# Editing a minibinder against a Staphylococcus aureus CBS-domain protein

The target was a cytosolic protein containing multiple CBS domains from Staphylococcus aureus, possibly just one domain of it. Its site was a hydrophobic patch of strand, loop and helix, bordered by charged residues. Every structure and binding effect described here was computed, and none of the binders was made or tested.

Target sequence: MVATIDRVGTVRIEKRNRNEIEHLTFNEIVNIIDGQVLGGNKGITKMVSKFAIGAMELKDILKYIGPKTLLIVGNREDVQIEALKRGTAILITGGFKPSNKVIDFANEHDLPVLSSSYDTFLVANIINKHFLIRKYEKIS

Starting binder, 63 residues: QMSGLSPEDYSRFIDAFNRLFNAVMDGDEKARREALAELLKFRDHPEGMRFLLNFLRAEAEAQ

Modelled complex:
Amino acid sequence: MVATIDRVGTVRIEKRNRNEIEHLTFNEIVNIIDGQVLGGNKGITKMVSKFAIGAMELKDILKYIGPKTLLIVGNREDVQIEALKRGTAILITGGFKPSNKVIDFANEHDLPVLSSSYDTFLVANIINKHFLIRKYEKIS
Amino acid sequence: QMSGLSPEDYSRFIDAFNRLFNAVMDGDEKARREALAELLKFRDHPEGMRFLLNFLRAEAEAQ
Repeated sequence: MVATIDRVGTVRIEKRNRNEIEHLTFNEIVNIIDGQVLGGNKGITKMVSKFAIGAMELKDILKYIGPKTLLIVGNREDVQIEALKRGTAILITGGFKPSNKVIDFANEHDLPVLSSSYDTFLVANIINKHFLIRKYEKIS
Repeated sequence: QMSGLSPEDYSRFIDAFNRLFNAVMDGDEKARREALAELLKFRDHPEGMRFLLNFLRAEAEAQ
């Protein structure tokens, strides 16, 4: 990373690494967050293309859910089920346990259901840190 | 658990968070700057500030 300061004191940061996209499998994500796979084990080798925090009302979450997305949610079963119905893997945070209904649906459709004891924003920061570290390793 | 925000403002906060989250993964510096600028509008709220501090710490540690 190269930083310069212009004559009015504005810091300008120049970055050259914009073409290196690295996607991870669901299995790699669960290892990064030191979590568990609770269901949908047959799907954990698939790639994650998109992340979304599902902390808002269900109607506002709908634009984020779909295939190749990992939706990060808490203890709201209606959100968990709706995501799975739309082909969306889920990461349940805060140490909450999903119902057997959620796990059975995930297993039937090979959709990963992951868990973490960390809260939602901390989990998101852990995942972001992984990508930031790899970005700066490639620059140096 | 963003006390003091309307449902609409909370949704805007989470939208900006999600944009930053994916911009970091994608290495999209323009999207990252735009999302971070939107998140800065929530710096007076505890959850917004906590995220911004943790993000800045993670970026500093990655260097």

The binder's helix 1 lay across target F51, I53, M56 and F121, while helix 3 ran along target K129, L132 and Y136. Edits always refer to binder residues, and their contact partners belong to the target. Each variant was compared with the parent sequence, the best design up to that point.

## 1. D15I + F21W

In helix 1, D15 formed a salt bridge with target K63 and a hydrogen bond with Y64, while F21 occupied a largely hydrophobic pocket. Predicted affinity was essentially unchanged, so the parent sequence stayed. I15 packed against target M56 and D60, perhaps offsetting the lost polar bonds, and W21 retained most pocket contacts.

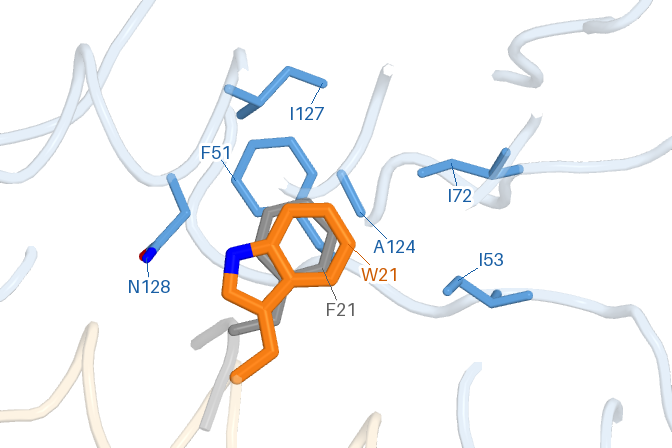
F21W, with the old side chain gray, the new one orange, and target F51, I53, I72, A124, I127 and N128 blue. Each close-up shows one of several predicted models, with close polar atoms joined by dashes; some don't hold up in repeat predictions, and the text doesn't count them.

## 2. F55L + E59R

In helix 3, F55 rested on target L132 and E59 hydrogen-bonded to Y136. The variant was far inferior by the score and was dropped. Both replacements only grazed the target, suggesting that helix 3 had lost useful packing.

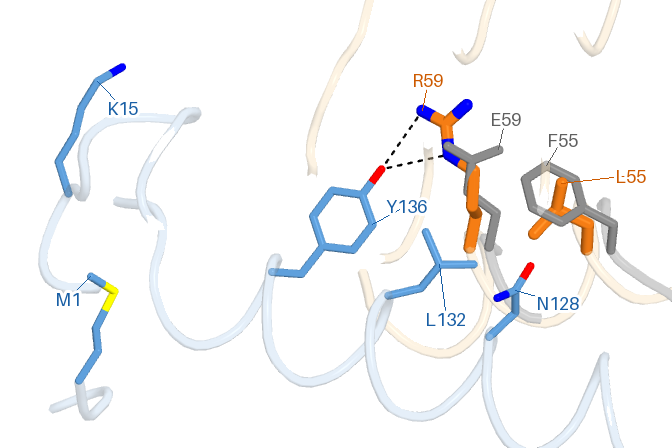
F55L and E59R near target N128, L132 and Y136.

## 3. F21M + E61D

F21 filled its pocket, and E61 in helix 3 paired with target K129. The score hardly distinguished this variant from the parent sequence, which was retained. M21 still reached target F51, I72, A124 and I127, and D61 kept the salt bridge, so the relevant chemistry apparently survived.

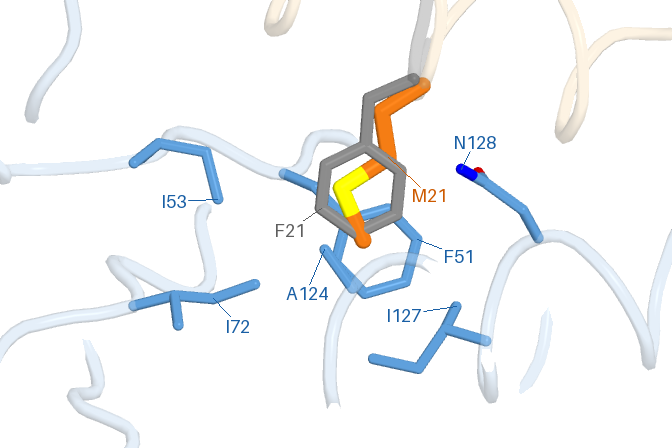
F21M among target F51, I53, I72, A124, I127 and N128.

## 4. N22S + E29D

N22 in helix 1 hydrogen-bonded to the backbone of target F51, and E29 in helix 2 paired with K135. Predicted affinity held about level, and neither edit was kept. D29 preserved the salt bridge, while S22 lost the hydrogen bond, which therefore seemed dispensable.

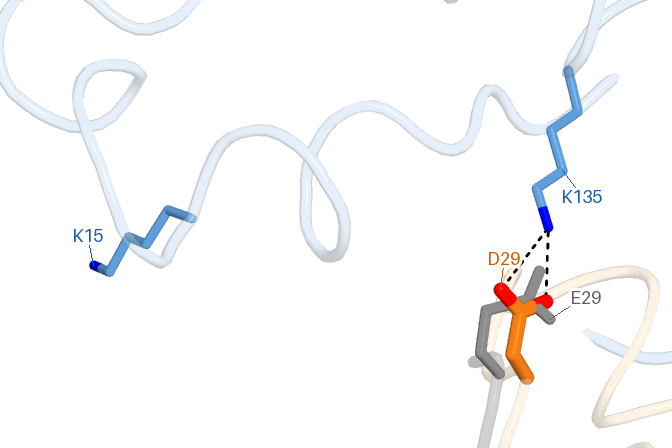
E29D with target K15 and K135.

## 5. D15R + E29A

D15 and E29 formed salt bridges with target K63 and K135, respectively. This variant was expected to be a weaker binder and was set aside. R15 merely brushed target Y64, and A29 had no stable partner. Removing two acids and placing a positive charge near K63 probably suited this lysine-bordered site poorly.

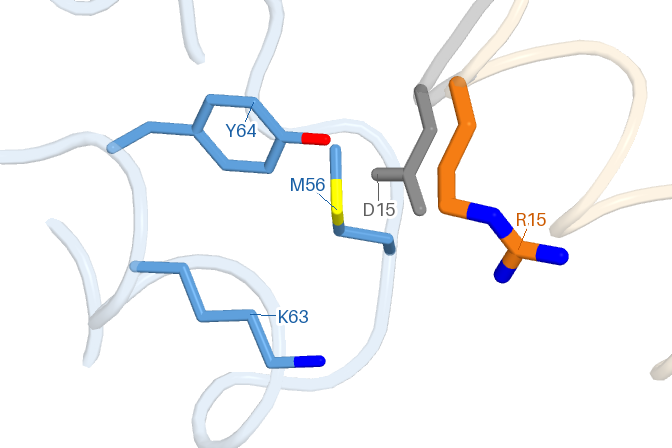
D15R beside target M56, K63 and Y64.

## 6. S11A + G27D

S11 in helix 1 scarcely reached target D60, and loop residue G27 had no steady contact. Predicted affinity increased, making this the parent sequence. A11 packed against target D60, and D27 formed a salt bridge with K135. The new charge pair is a plausible cause, although neither edit was tried alone.

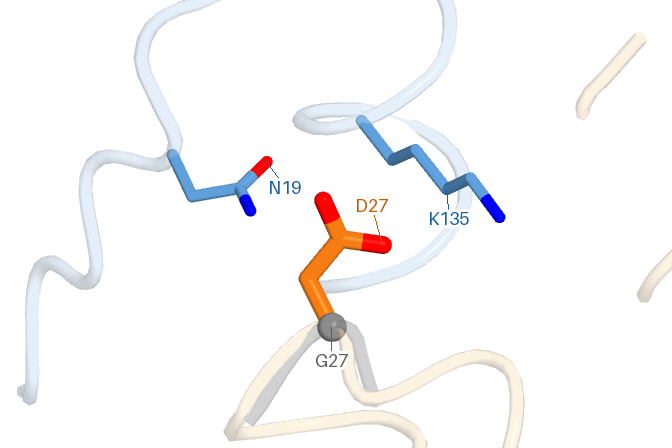
G27D with target N19 and K135.

## 7. E59R + Q63E

E59 now lightly touched target L132 and Y136, while terminal Q63 hydrogen-bonded to Y136. Inferior by the score, the variant was discarded. R59 remained marginal, and E63 packed against the tyrosine without the hydrogen bond, a loss that may explain the decline.

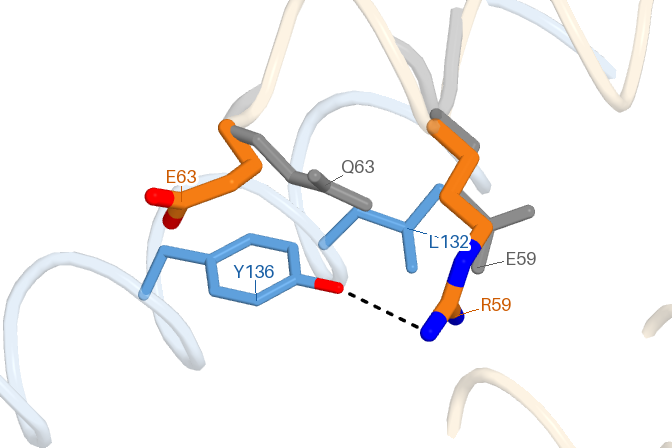
E59R and Q63E beside target L132 and Y136.

## 8. D15F + A58L

D15 bonded to target K63 and Y64, and A58 in helix 3 touched K129. The variant was expected to be a stronger binder, and both edits were carried forward. In a shifted pose, F15 packed against target M56, D60, K63 and Y64, with a backbone hydrogen bond to Y64, while L58 still met K129. The broad aromatic ring may have outweighed an exposed salt bridge, though its effect was not isolated.

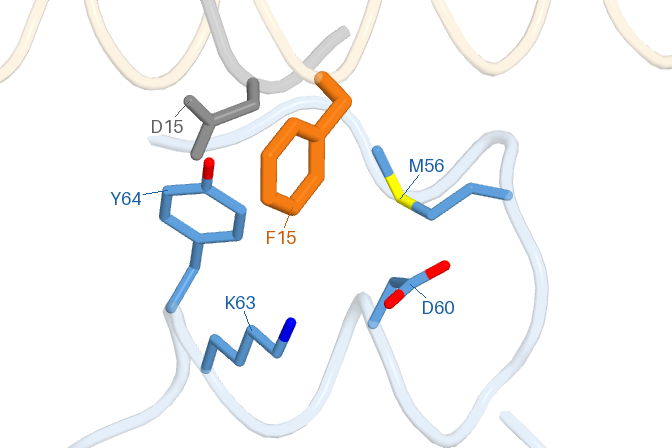
D15F among target M56, D60, K63 and Y64.

## 9. V24F + F55R

V24 in helix 1 made a backbone hydrogen bond to target K135, and F55 lay against N128 and L132. Predicted affinity decreased sharply, and the parent sequence stood. The binder could not be placed reliably, so crowding by F24 or a charge against hydrophobic L132 remains conjecture.

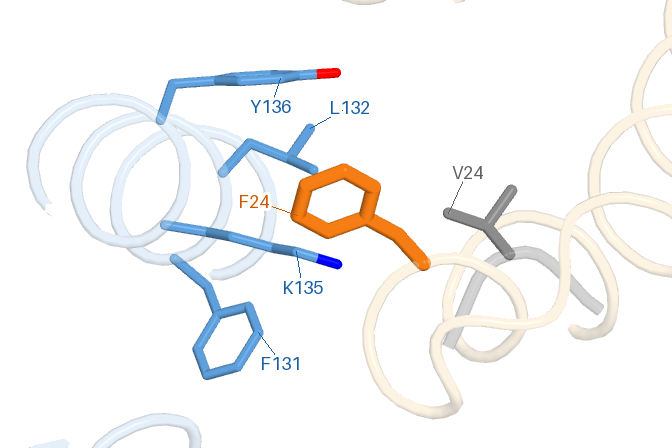
V24F with target F131, L132, K135 and Y136.

## 10. F21N + H45N

F21 now contacted target K50, F51 and F131, whereas loop residue H45 had no lasting partner. The pair proved far inferior by the score and was rejected. N21 retained only target F51, and N45 stayed out of contact. Replacing a large hydrophobic group with a small polar one was the likelier cost.

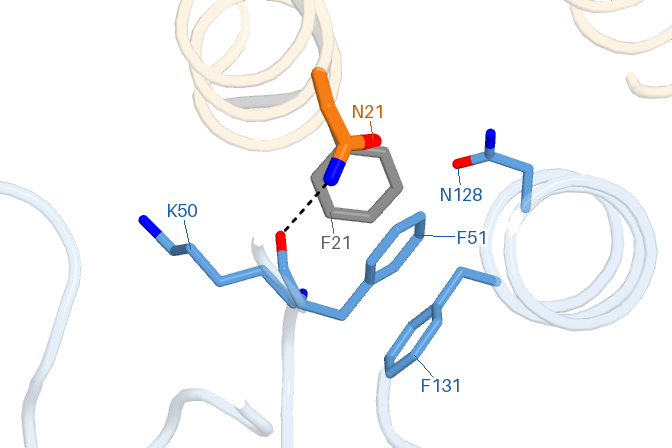
F21N near target K50, F51, N128 and F131.

## 11. F51Y + L58Q

The binder's own F51, in helix 3, touched target F121, A124 and N125, while L58 met K129. A much weaker binder was expected, so neither edit stayed. The pose shifted, with Y51 hydrogen-bonding to target N128 and Q58 to the backbone of N125. These bonds may not have repaid the cost of stripping water from polar groups.

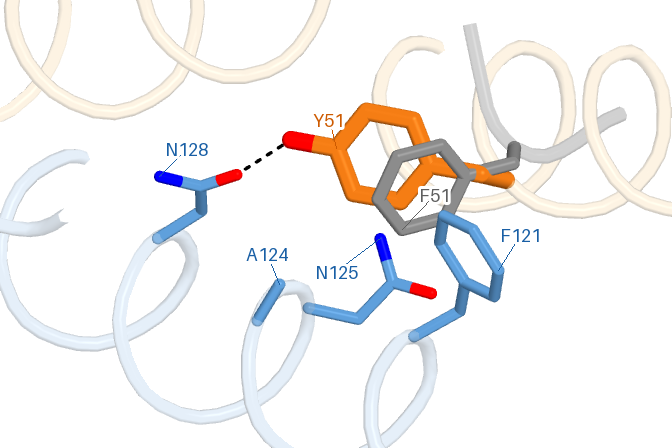
F51Y among target F121, A124, N125 and N128.

## 12. F17Y + A62V

F17 in helix 1 lay on target I53, and A62 in helix 3 on L132 and Y136. Predicted affinity decreased greatly, and the edits were dropped. Y17 gained packing and a hydrogen bond to target N125, and V62 added I133. These gains do not explain the outcome, although contacts lost by binder A11, V24 and M25 hint at a disturbed fit.

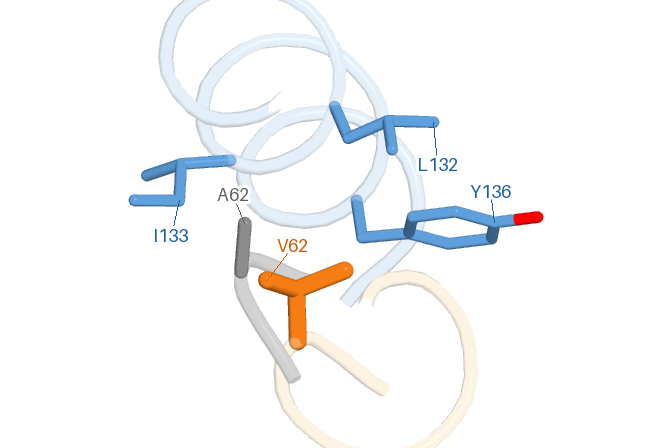
A62V beside target L132, I133 and Y136, with the old binder laid onto the new pose.

## 13. I14R + F51L

I14 in helix 1 nestled among target I53, A55, M56 and F121, and binder F51 covered F121, A124 and N125. By the score this variant was far inferior, leaving the parent sequence in place. The binder adopted a different pose in which both new residues packed only against target F121. Arginine probably could not occupy the isoleucine's hydrophobic seat, and the smaller leucine may have contributed.

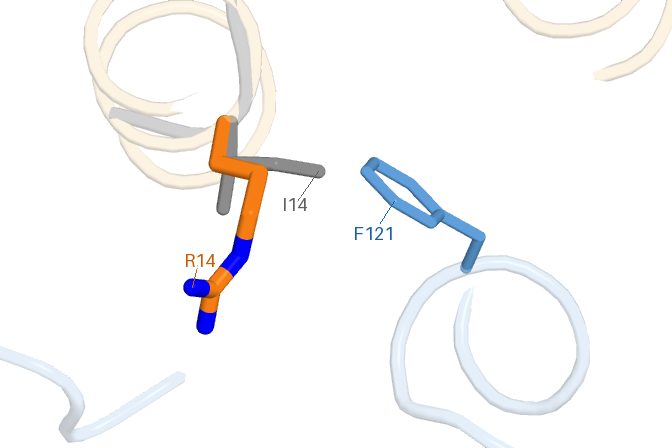
I14R near target F121, with the old binder superimposed on the new pose.

## 14. M25Q + E61D

M25 in helix 1 packed against target F131, L132 and K135, while E61 no longer had a steady partner. The variant was expected to bind much more weakly and was not kept. No reliable pose emerged. Since E61D had been tolerated in variant 3, suspicion falls on the polar glutamine.

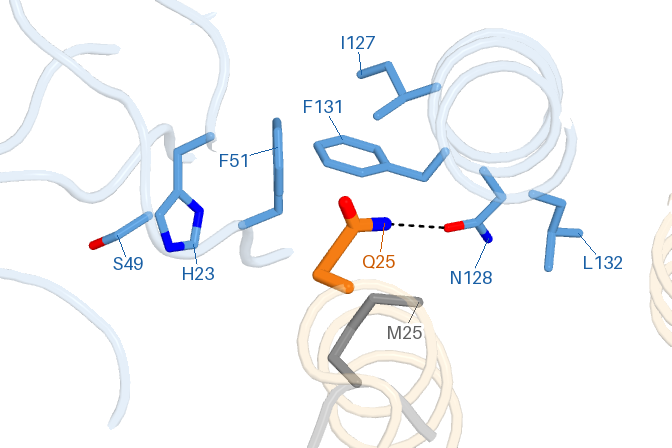
M25Q with target F51, I127, N128, F131 and L132.

## 15. R19V + N54T

R19 in helix 1 skimmed target Y64, and N54 in helix 3 hydrogen-bonded to N125. Predicted affinity decreased steeply, so the parent sequence remained. The pose shifted, V19 lost contact, and T54 only grazed target N125. The missing hydrogen bond may have mattered, as may placing two beta-branched residues in helices.

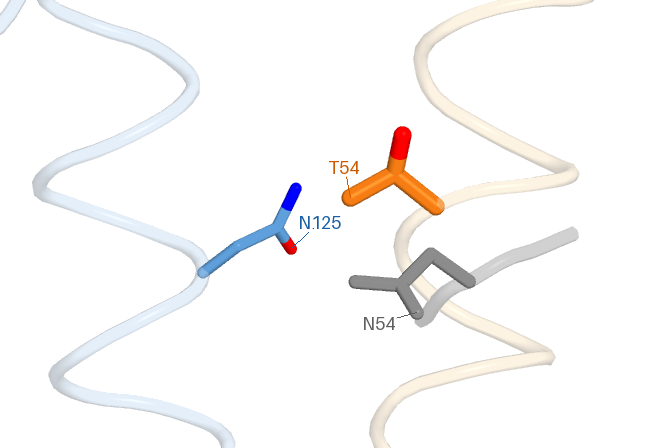
N54T beside target N125.

## 16. A11T + L58A

A11 touched target M56, and L58 touched K129. The variant was superior by the score and became the parent sequence. T11 packed against target D60, the restored A58 still reached K129, and binder F17 and F21 both gained N128. Helix 1 may have settled more favorably, and leucine at 58 appeared unnecessary.

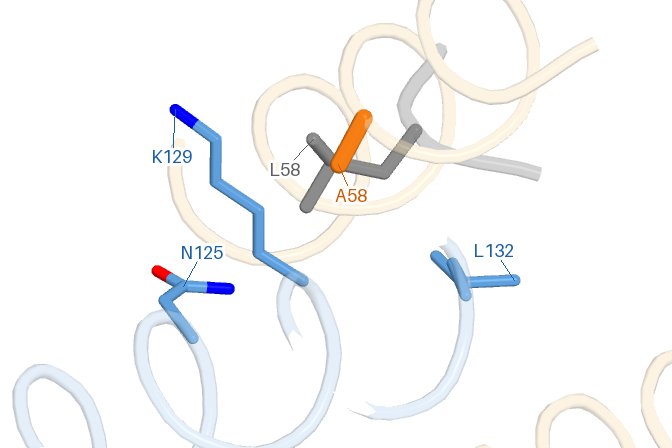
L58A near target N125, K129 and L132.

## 17. F21I + A62V

Binder F21 contacted target I21, F51, N128 and F131, while A62 met L132 and Y136. Expected to be a far weaker binder, the variant was rejected. The pose shifted, the new isoleucine met target F51, A124 and I127, and V62 again added I133. Both variants containing A62V fared badly, suggesting limited room there, though F21I could share the blame.

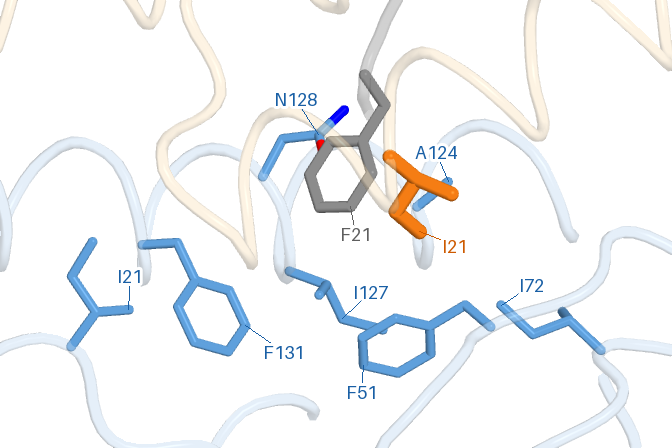
F21I among target I21, F51, I72, A124, I127, N128 and F131.

## The final design and what the target favors

Variant 16 was the best overall and far superior to the start by the score. It carried S11T + D15F + G27D, and its interface was predicted with confidence.

Final sequence: QMSGLSPEDYTRFIFAFNRLFNAVMDDDEKARREALAELLKFRDHPEGMRFLLNFLRAEAEAQ

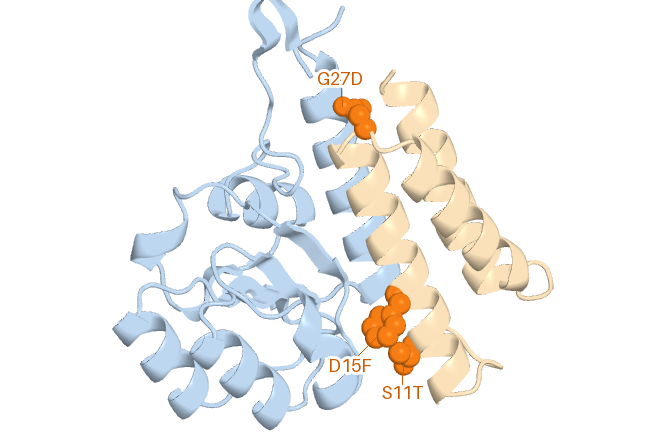
The final complex, with the target pale blue, the binder pale orange, and side chains that differ from the start as orange spheres.

The predictions favor a hydrophobic face on binder helix 1: I14 and F17 over target I53, a large nonpolar residue at 21 against target F51, and M25 against F131. An aromatic ring at binder position 15 appears to suit the surface between target M56 and Y64, with a small residue such as threonine at 11 beside D60. On helix 3, they favor phenylalanines at 51 and 55, against target F121 and L132 respectively, and alanines at 58 and 62.

Around this core, the favored polar links join binder N18 to the target I53 backbone, D27 to K135, N54 to N125 and Q63 to Y136.

Because edits came in pairs, individual warnings are inferences. The predictions disfavor arginine at binder positions 14, 15, 55 and 59, polar replacements at 21 and 25, tyrosine at 17 and 51, and valine at 62. Overall, they favor preserving the hydrophobic fit over adding hydrogen bonds within it.